Biochemist: What are the two sequences?

Structural biologist: The target is a DUF5753 domain-containing protein from Actinosynnema, possibly just one domain of it: MTEREGDWDENVPVYTVEGFRALVRALVVDEMPRLFAVVYERIPRREVEVAAYGMAFPDRAELIAPDGTHRMTSSSADQATALLTAGTGDEQVKARLVWMEDLAGALG

The starting design is a 65-residue minibinder: VRRRSGPNSPATRFWRRLARLAAAGAIPAVNPSATVPADDDDEEDLRKLLAFLRKNPGDVRVVTQ

Backbone model:
Amino acid sequence: MTEREGDWDENVPVYTVEGFRALVRALVVDEMPRLFAVVYERIPRREVEVAAYGMAFPDRAELIAPDGTHRMTSSSADQATALLTAGTGDEQVKARLVWMEDLAGALG
Amino acid sequence: VRRRSGPNSPATRFWRRLARLAAAGAIPAVNPSATVPADDDDEEDLRKLLAFLRKNPGDVRVVTQ
Repeated sequence: MTEREGDWDENVPVYTVEGFRALVRALVVDEMPRLFAVVYERIPRREVEVAAYGMAFPDRAELIAPDGTHRMTSSSADQATALLTAGTGDEQVKARLVWMEDLAGALG
Repeated sequence: VRRRSGPNSPATRFWRRLARLAAAGAIPAVNPSATVPADDDDEEDLRKLLAFLRKNPGDVRVVTQ
């Protein structure tokens, strides 16, 4: 019971292996949500904690509590940040939106 | 310097309040907990959060683990 057609897998796509890998990378980059965190800061620059991690899609943002106990969906990262600010109950604490891509150069 | 997270931190309080609103049916939820601890200190802050959500309708859904 030997293989028909030898060992060649069907290489039907127009692309080479390298071209297909480049296509996969481009697709993922194009469709990847923007990663972010929302941080609470105790003014003026005294303390900080991550209040949520999130993914911003074109039509919504998905957020998760840092300990994983709850998730929420919001219309946008900005709206979620405003909600987190409204939810503090403490004028000394502000929410700040931090995009992962803005940190990439600093992290090296 | 490093992340700061505690059992009564602002973040913990926010998520508890959001979970309480979901459990009360005040915001859309998937699998809301029936046993979110009640805390009378939160009532004014819960009302403010709910008022904000009502001014920004249709966008928030909570999932409890």

Biochemist: And the site?

Structural biologist: It spans target strands carrying Tyr40, Glu49 and His70 to Ser74, and a helical stretch from Gln79 to Thr88. The binder meets it with two helices, a short strand and loops. Every structure and effect here is computed, by comparing predicted interfaces, and none is measured.

Biochemist: What does Trp15Gln do in the binder's first helix?

Structural biologist: It is predicted to destabilize the complex severely. Trp15 hydrogen-bonds to the target's Ala51 backbone and lies against its Ile64, Ala65, His70, Arg71 and Met72. With glutamine, no reliable binding mode emerges, probably because it cannot replace the broad indole ring.

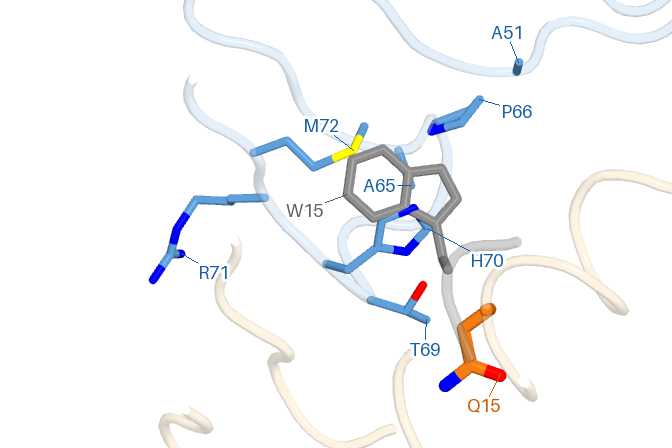
Trp15Gln near target Ala51, His70 and Met72, with the old side chain gray, the new one orange and target residues blue. Each close-up shows one of several predicted models, with close polar atoms joined by dashes; only those that persist from model to model count as bonds in the text.

Biochemist: And Gly58Glu, in the loop before the binder's strand?

Structural biologist: That is expected to help, and it joins the best design so far. Glycine has no steady partner, while glutamate grazes the target's Ser74, Ser75 and Gln79. A polar side chain suits that polar patch, though such light contact hardly explains the gain.

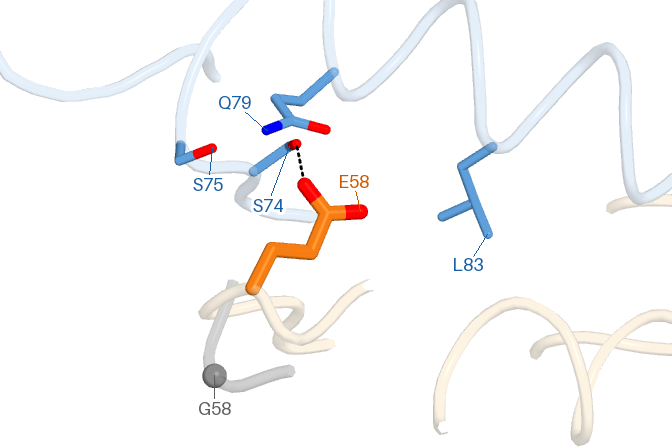
Gly58Glu near target Ser74, Ser75 and Gln79, with the old binder laid onto the new pose.

Biochemist: What about Phe14Met, Leu49His and Val63Asn together?

Structural biologist: They are expected to hurt badly, leaving the binder's placement uncertain. Phe14 normally nestles among the target's Tyr40, Met72, Leu83, Leu84 and Gly87. Leu49 touches target Leu83, and Val63 pairs backbones with target Arg71. Losing hydrophobic packing may matter, but this step cannot apportion blame.

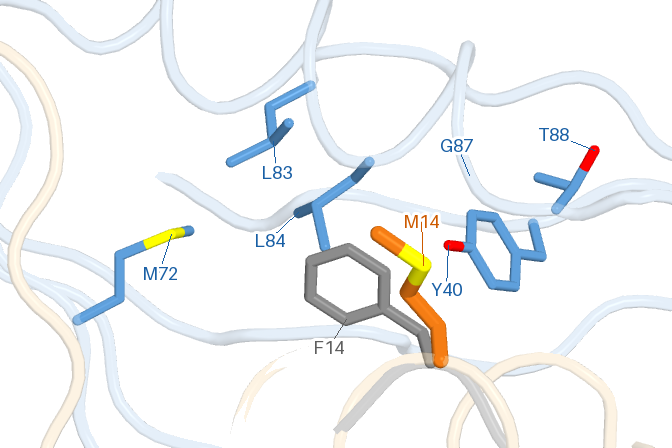
Phe14Met amid target Tyr40, Met72, Leu83 and Leu84.

Biochemist: Suppose Val63Asn comes with Phe52Met, in the second helix?

Structural biologist: The pair is predicted to destabilize the complex. Asn63 preserves the contacts with target Arg71. Met52 keeps target Leu83 and Ala86 but loses Ala82, and the binder's Phe14 and Val60 slip off Leu83. Looser packing there could be responsible, as could asparagine's poorer fit to a strand.

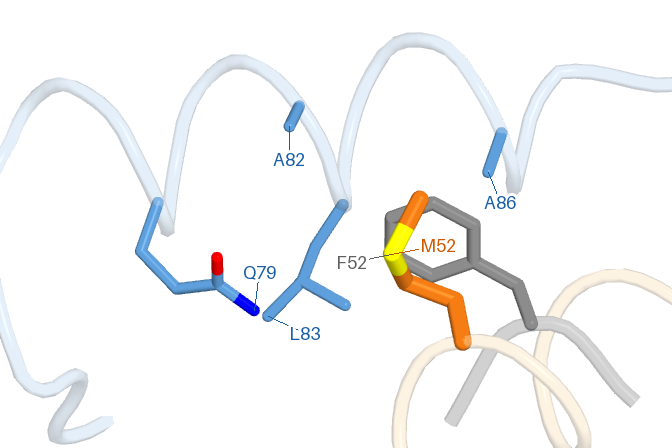
Phe52Met beside target Ala82, Leu83 and Ala86.

Biochemist: How do Ser5Ala, Ser9Glu and Leu49Tyr fare?

Structural biologist: A large destabilization is predicted, with no dependable docking. Both binder serines hydrogen-bond to target Glu49. Alanine's side chain cannot, glutamate might repel it, and tyrosine could crowd the target's Leu83.

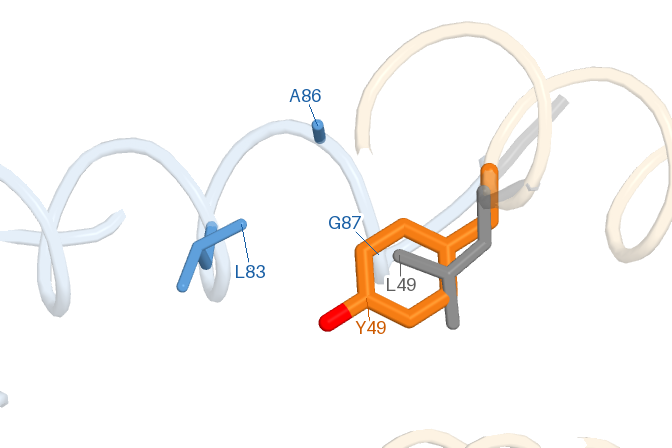
Leu49Tyr near target Leu83, Ala86 and Gly87.

Biochemist: And Arg17Tyr, Phe52Leu and Leu53Arg?

Structural biologist: These are expected to hurt greatly, and the binder finds no convincing position. Arg17 ordinarily hydrogen-bonds to the target backbone at Gly87 and Thr88, while Phe52 and Leu53 cover target Leu83. Tyrosine may miss those bonds, and arginine brings charge to a greasy surface, but the effects are entangled.

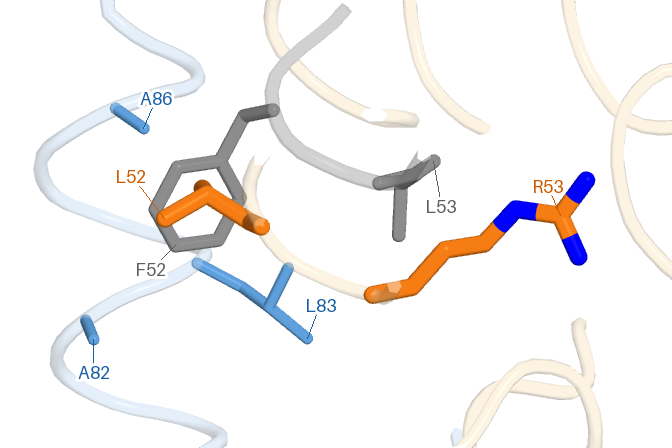
Phe52Leu and Leu53Arg beside target Ala82, Leu83 and Ala86.

Biochemist: Does Val1Ala, at the binder's tip, matter?

Structural biologist: Predicted stability is essentially unchanged, so valine stays. It only brushes the target's Arg46, Glu47 and Val48, and alanine makes no lasting contact, so there seems little to lose.

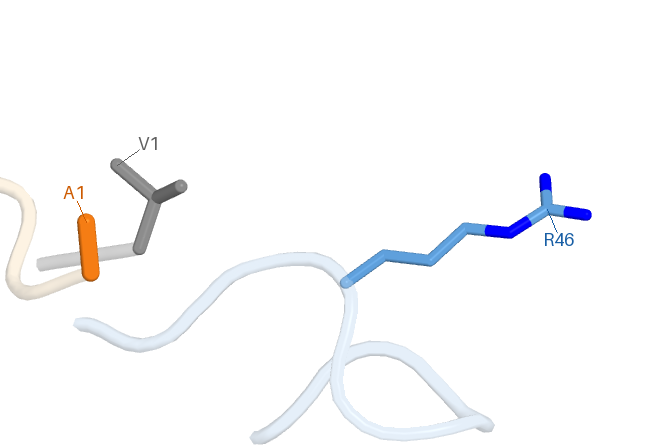
Val1Ala near target Arg46.

Biochemist: What of Val1Ile with Arg3Gln and Arg17Glu?

Structural biologist: Together they are predicted to destabilize the complex sharply, and no trustworthy arrangement remains. Val1 is peripheral, but Arg3 forms a salt bridge with target Glu47 that neutral glutamine cannot. Glu17 also cannot donate Arg17's hydrogen bonds to the target backbone. Either lost positive charge could contribute.

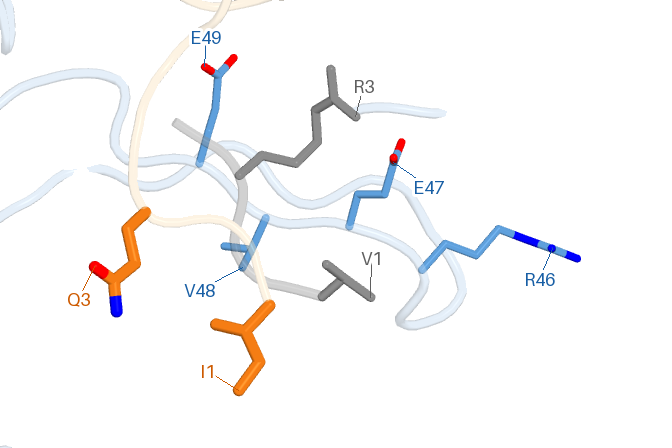
Arg3Gln and Val1Ile near target Arg46 to Glu49, with the variant laid onto the earlier pose.

Biochemist: And Ser5His with Leu53Met?

Structural biologist: They are expected neither to help nor to hurt, and are not kept. His5 trades the hydrogen bond to target Glu49 for packing against target Val50 and Pro66. Met53 covers target Leu83 as leucine does, suggesting that another hydrophobic side chain can serve.

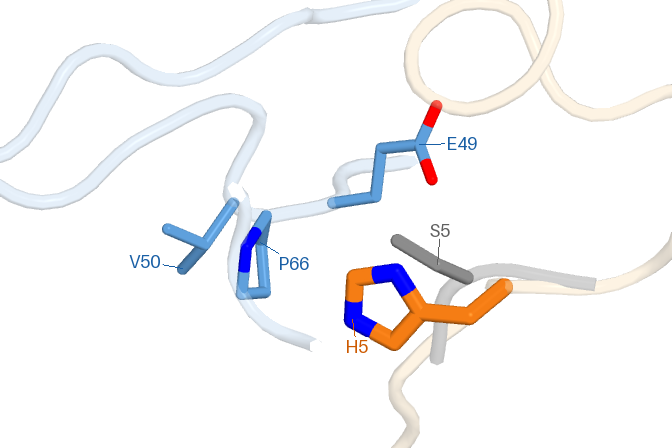
Ser5His near target Glu49, Val50 and Pro66.

Biochemist: What happens with Leu53Gln, Glu58Gln and Gln65His?

Structural biologist: The prediction is a less stable complex. Gln58 gains a hydrogen bond to target Ser74, and His65 retains the backbone pairing with target Thr69. Polar Gln53, however, scarcely reaches target Leu83, which makes it a plausible, unproven cause.

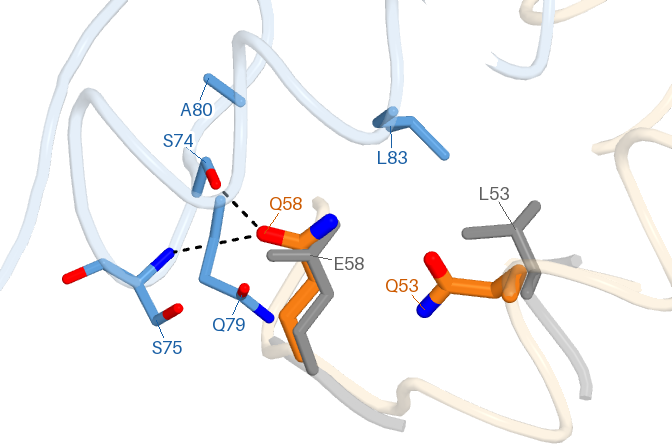
Glu58Gln and Leu53Gln near target Ser74, Gln79 and Leu83.

Biochemist: What about Ser5Gly alone?

Structural biologist: No real shift in stability is predicted, and serine stays. Glycine gives up the hydrogen bond to target Glu49, while the binder's Glu58 gains one to the target's Ser75 backbone. Ser5's bond appears dispensable, which points toward Ser9Glu or Leu49Tyr in the earlier step with Ser5Ala.

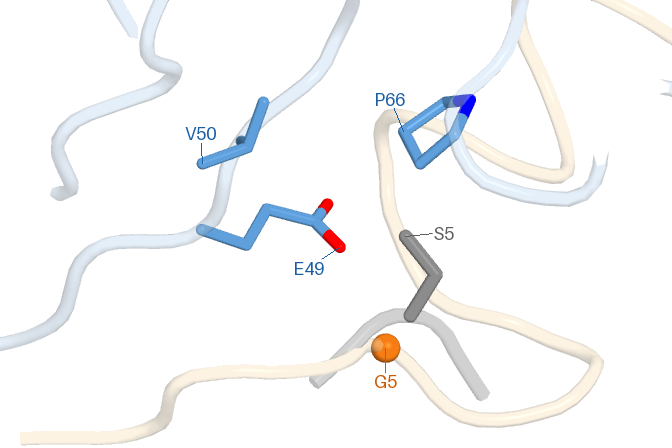
Ser5Gly near target Glu49, Val50 and Pro66.

Biochemist: And Ser9Asn, Phe14Leu and Val62Ala?

Structural biologist: This combination is expected to hurt. Asn9 still hydrogen-bonds to target Glu49, and Ala62 gains backbone pairing with target Thr73. But Leu14 holds only the target's Leu84 and Gly87, losing Tyr40, Met72 and Leu83. An underfilled pocket is a reasonable guess.

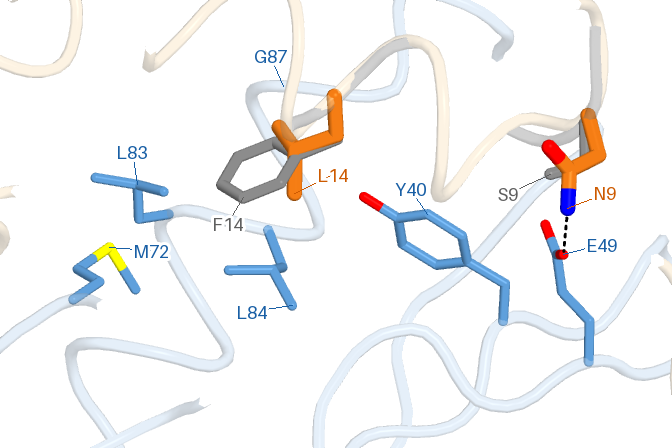
Phe14Leu and Ser9Asn near target Tyr40, Glu49, Met72 and Leu83.

Biochemist: What does Phe14Met do by itself?

Structural biologist: It is predicted to destabilize the complex. Methionine keeps the target's Tyr40, Leu84 and Gly87 but loses Met72 and Leu83, and the binder's Leu18 also leaves Met72. Hydrophobicity alone seems insufficient without the ring's breadth. The loss is milder than with Leu49His and Val63Asn added, so those probably carry their own cost.

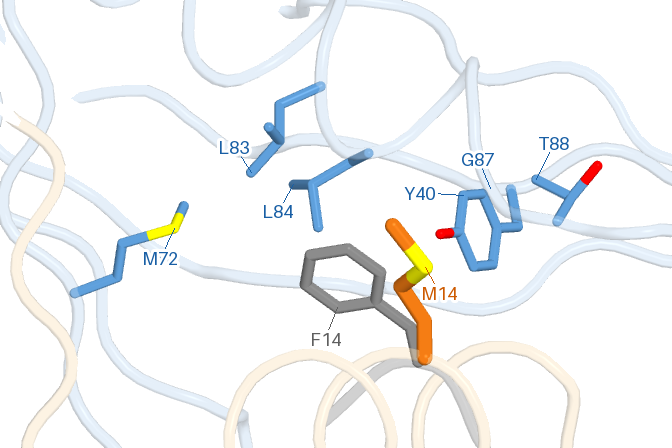
Phe14Met among target Tyr40, Met72, Leu83 and Gly87.

Biochemist: How about Phe52Tyr, Val62Glu and Thr64Val?

Structural biologist: They are predicted to stabilize the complex, and all enter the best design so far. Tyr52 keeps a ring against target Leu83 and Ala86, though it loses Ala82. The binder's strand realigns: Glu62 pairs backbones with target Thr73, where valine had little contact, and Val64 takes over target Arg71 from Val63. Binder residues 58 and 59 gain backbone hydrogen bonds to target Ser75 and Ser74. Better pairing may contribute, but similar bonds appear in the unfavorable Val62Ala combination, and no change earns sole credit.

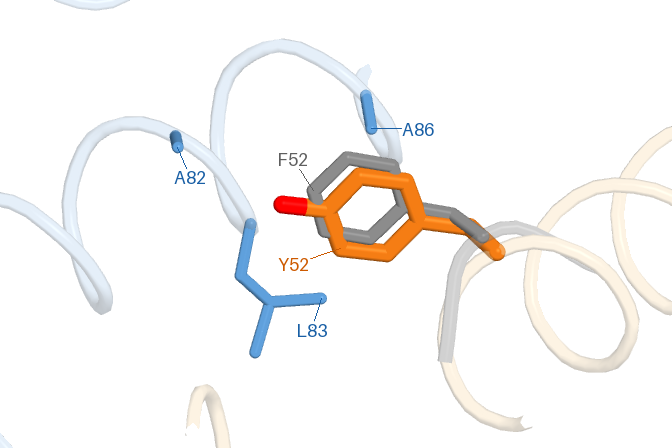
Phe52Tyr beside target Ala82, Leu83 and Ala86.

Biochemist: What follows from Glu62Pro in that strand?

Structural biologist: It is expected to hurt a great deal. The backbone pairing with target Thr73 disappears, and proline merely skims the target's Arg71 and Met72. Proline has no amide hydrogen to donate and restricts the backbone, which likely disrupts the shared sheet.

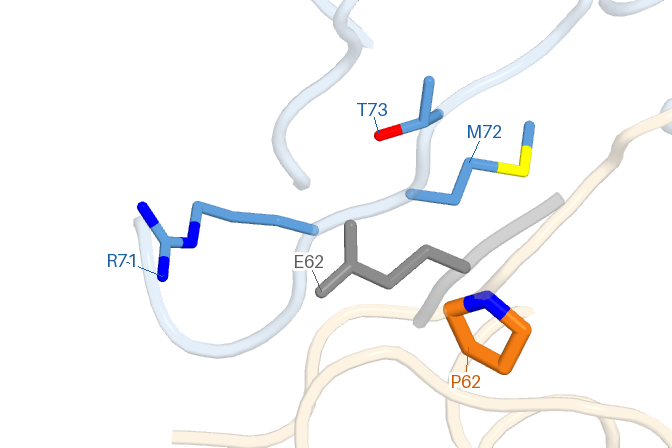
Glu62Pro beside target Arg71, Met72 and Thr73.

Biochemist: And the binder changes Arg17Lys and Asp59Val?

Structural biologist: These are expected to help, and both are carried forward. Lys17 keeps the positive charge and the hydrogen bond to the target's Gly87 backbone, though not Thr88's. Val59 retains aspartate's contacts with target Ser74, Gln79 and Leu83, and takes over backbone pairing with target Ser75 from Glu58. Valine may suit Leu83 better than a carboxylate does, but neither change is isolated.

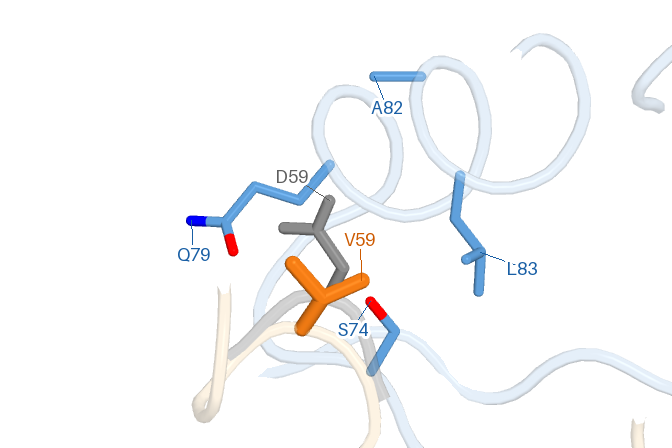
Asp59Val near target Ser74, Gln79 and Leu83.

Biochemist: What about Ser5Gly, Pro10Leu and Phe14Val?

Structural biologist: The complex is predicted to be far less stable. Gly5 loses target Glu49, a loss tolerated earlier. Leu10 keeps proline's target partners Tyr40 and Val93 and adds Thr88 and Glu49, but neighboring Ala11 loses its packing on Tyr40 and Glu49. Val14 misses the target's Met72, Leu83 and Leu84. That fits the other replacements of Phe14, although Leu10 may share the blame.

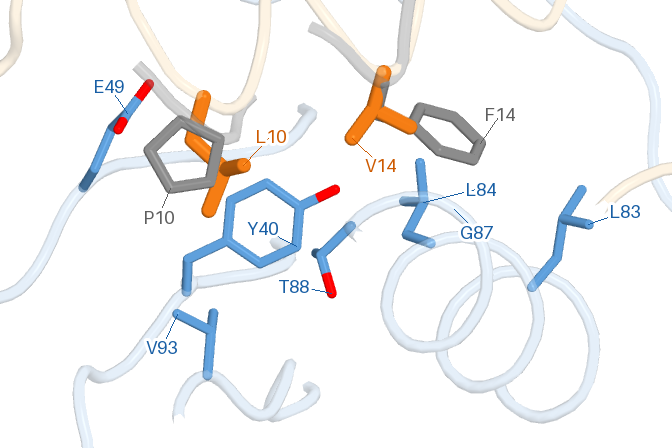
Phe14Val and Pro10Leu near target Tyr40, Leu83, Leu84 and Val93.

Biochemist: Which design comes out best overall?

Structural biologist: The one carrying Arg17Lys, Phe52Tyr, Gly58Glu, Asp59Val, Val62Glu and Thr64Val. Its interface is confidently modelled and predicted to be far more stable than the starting one: VRRRSGPNSPATRFWRKLARLAAAGAIPAVNPSATVPADDDDEEDLRKLLAYLRKNPEVVREVVQ

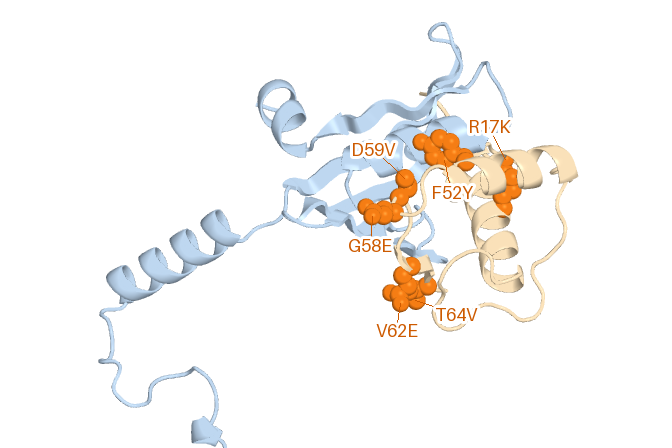
The whole final complex, with the target pale blue, the binder pale orange and side chains that differ from the start as orange spheres.

Biochemist: So what does this target want from a binder?

Structural biologist: The predictions most clearly favor large aromatics in the binder's first helix: Phe14 between target Tyr40, Met72 and Leu83, and Trp15 against target Ala51 and His70 to Met72. They also favor a strand paired with target Arg71 and Thr73, led in by Glu58 and Val59 beside target Ser74 and Ser75.

More tentatively, they favor an aromatic at binder position 52 and hydrophobic residues at 53 and 59 around target Leu83, a positive hydrogen-bond donor at 17, and a neutral polar residue at 9 facing target Glu49. Binder positions 1 and 5 look tolerant. The things to avoid are smaller side chains at 14 or 15, proline at 62 and, probably, polar residues against target Leu83 or negative charge facing target Glu49.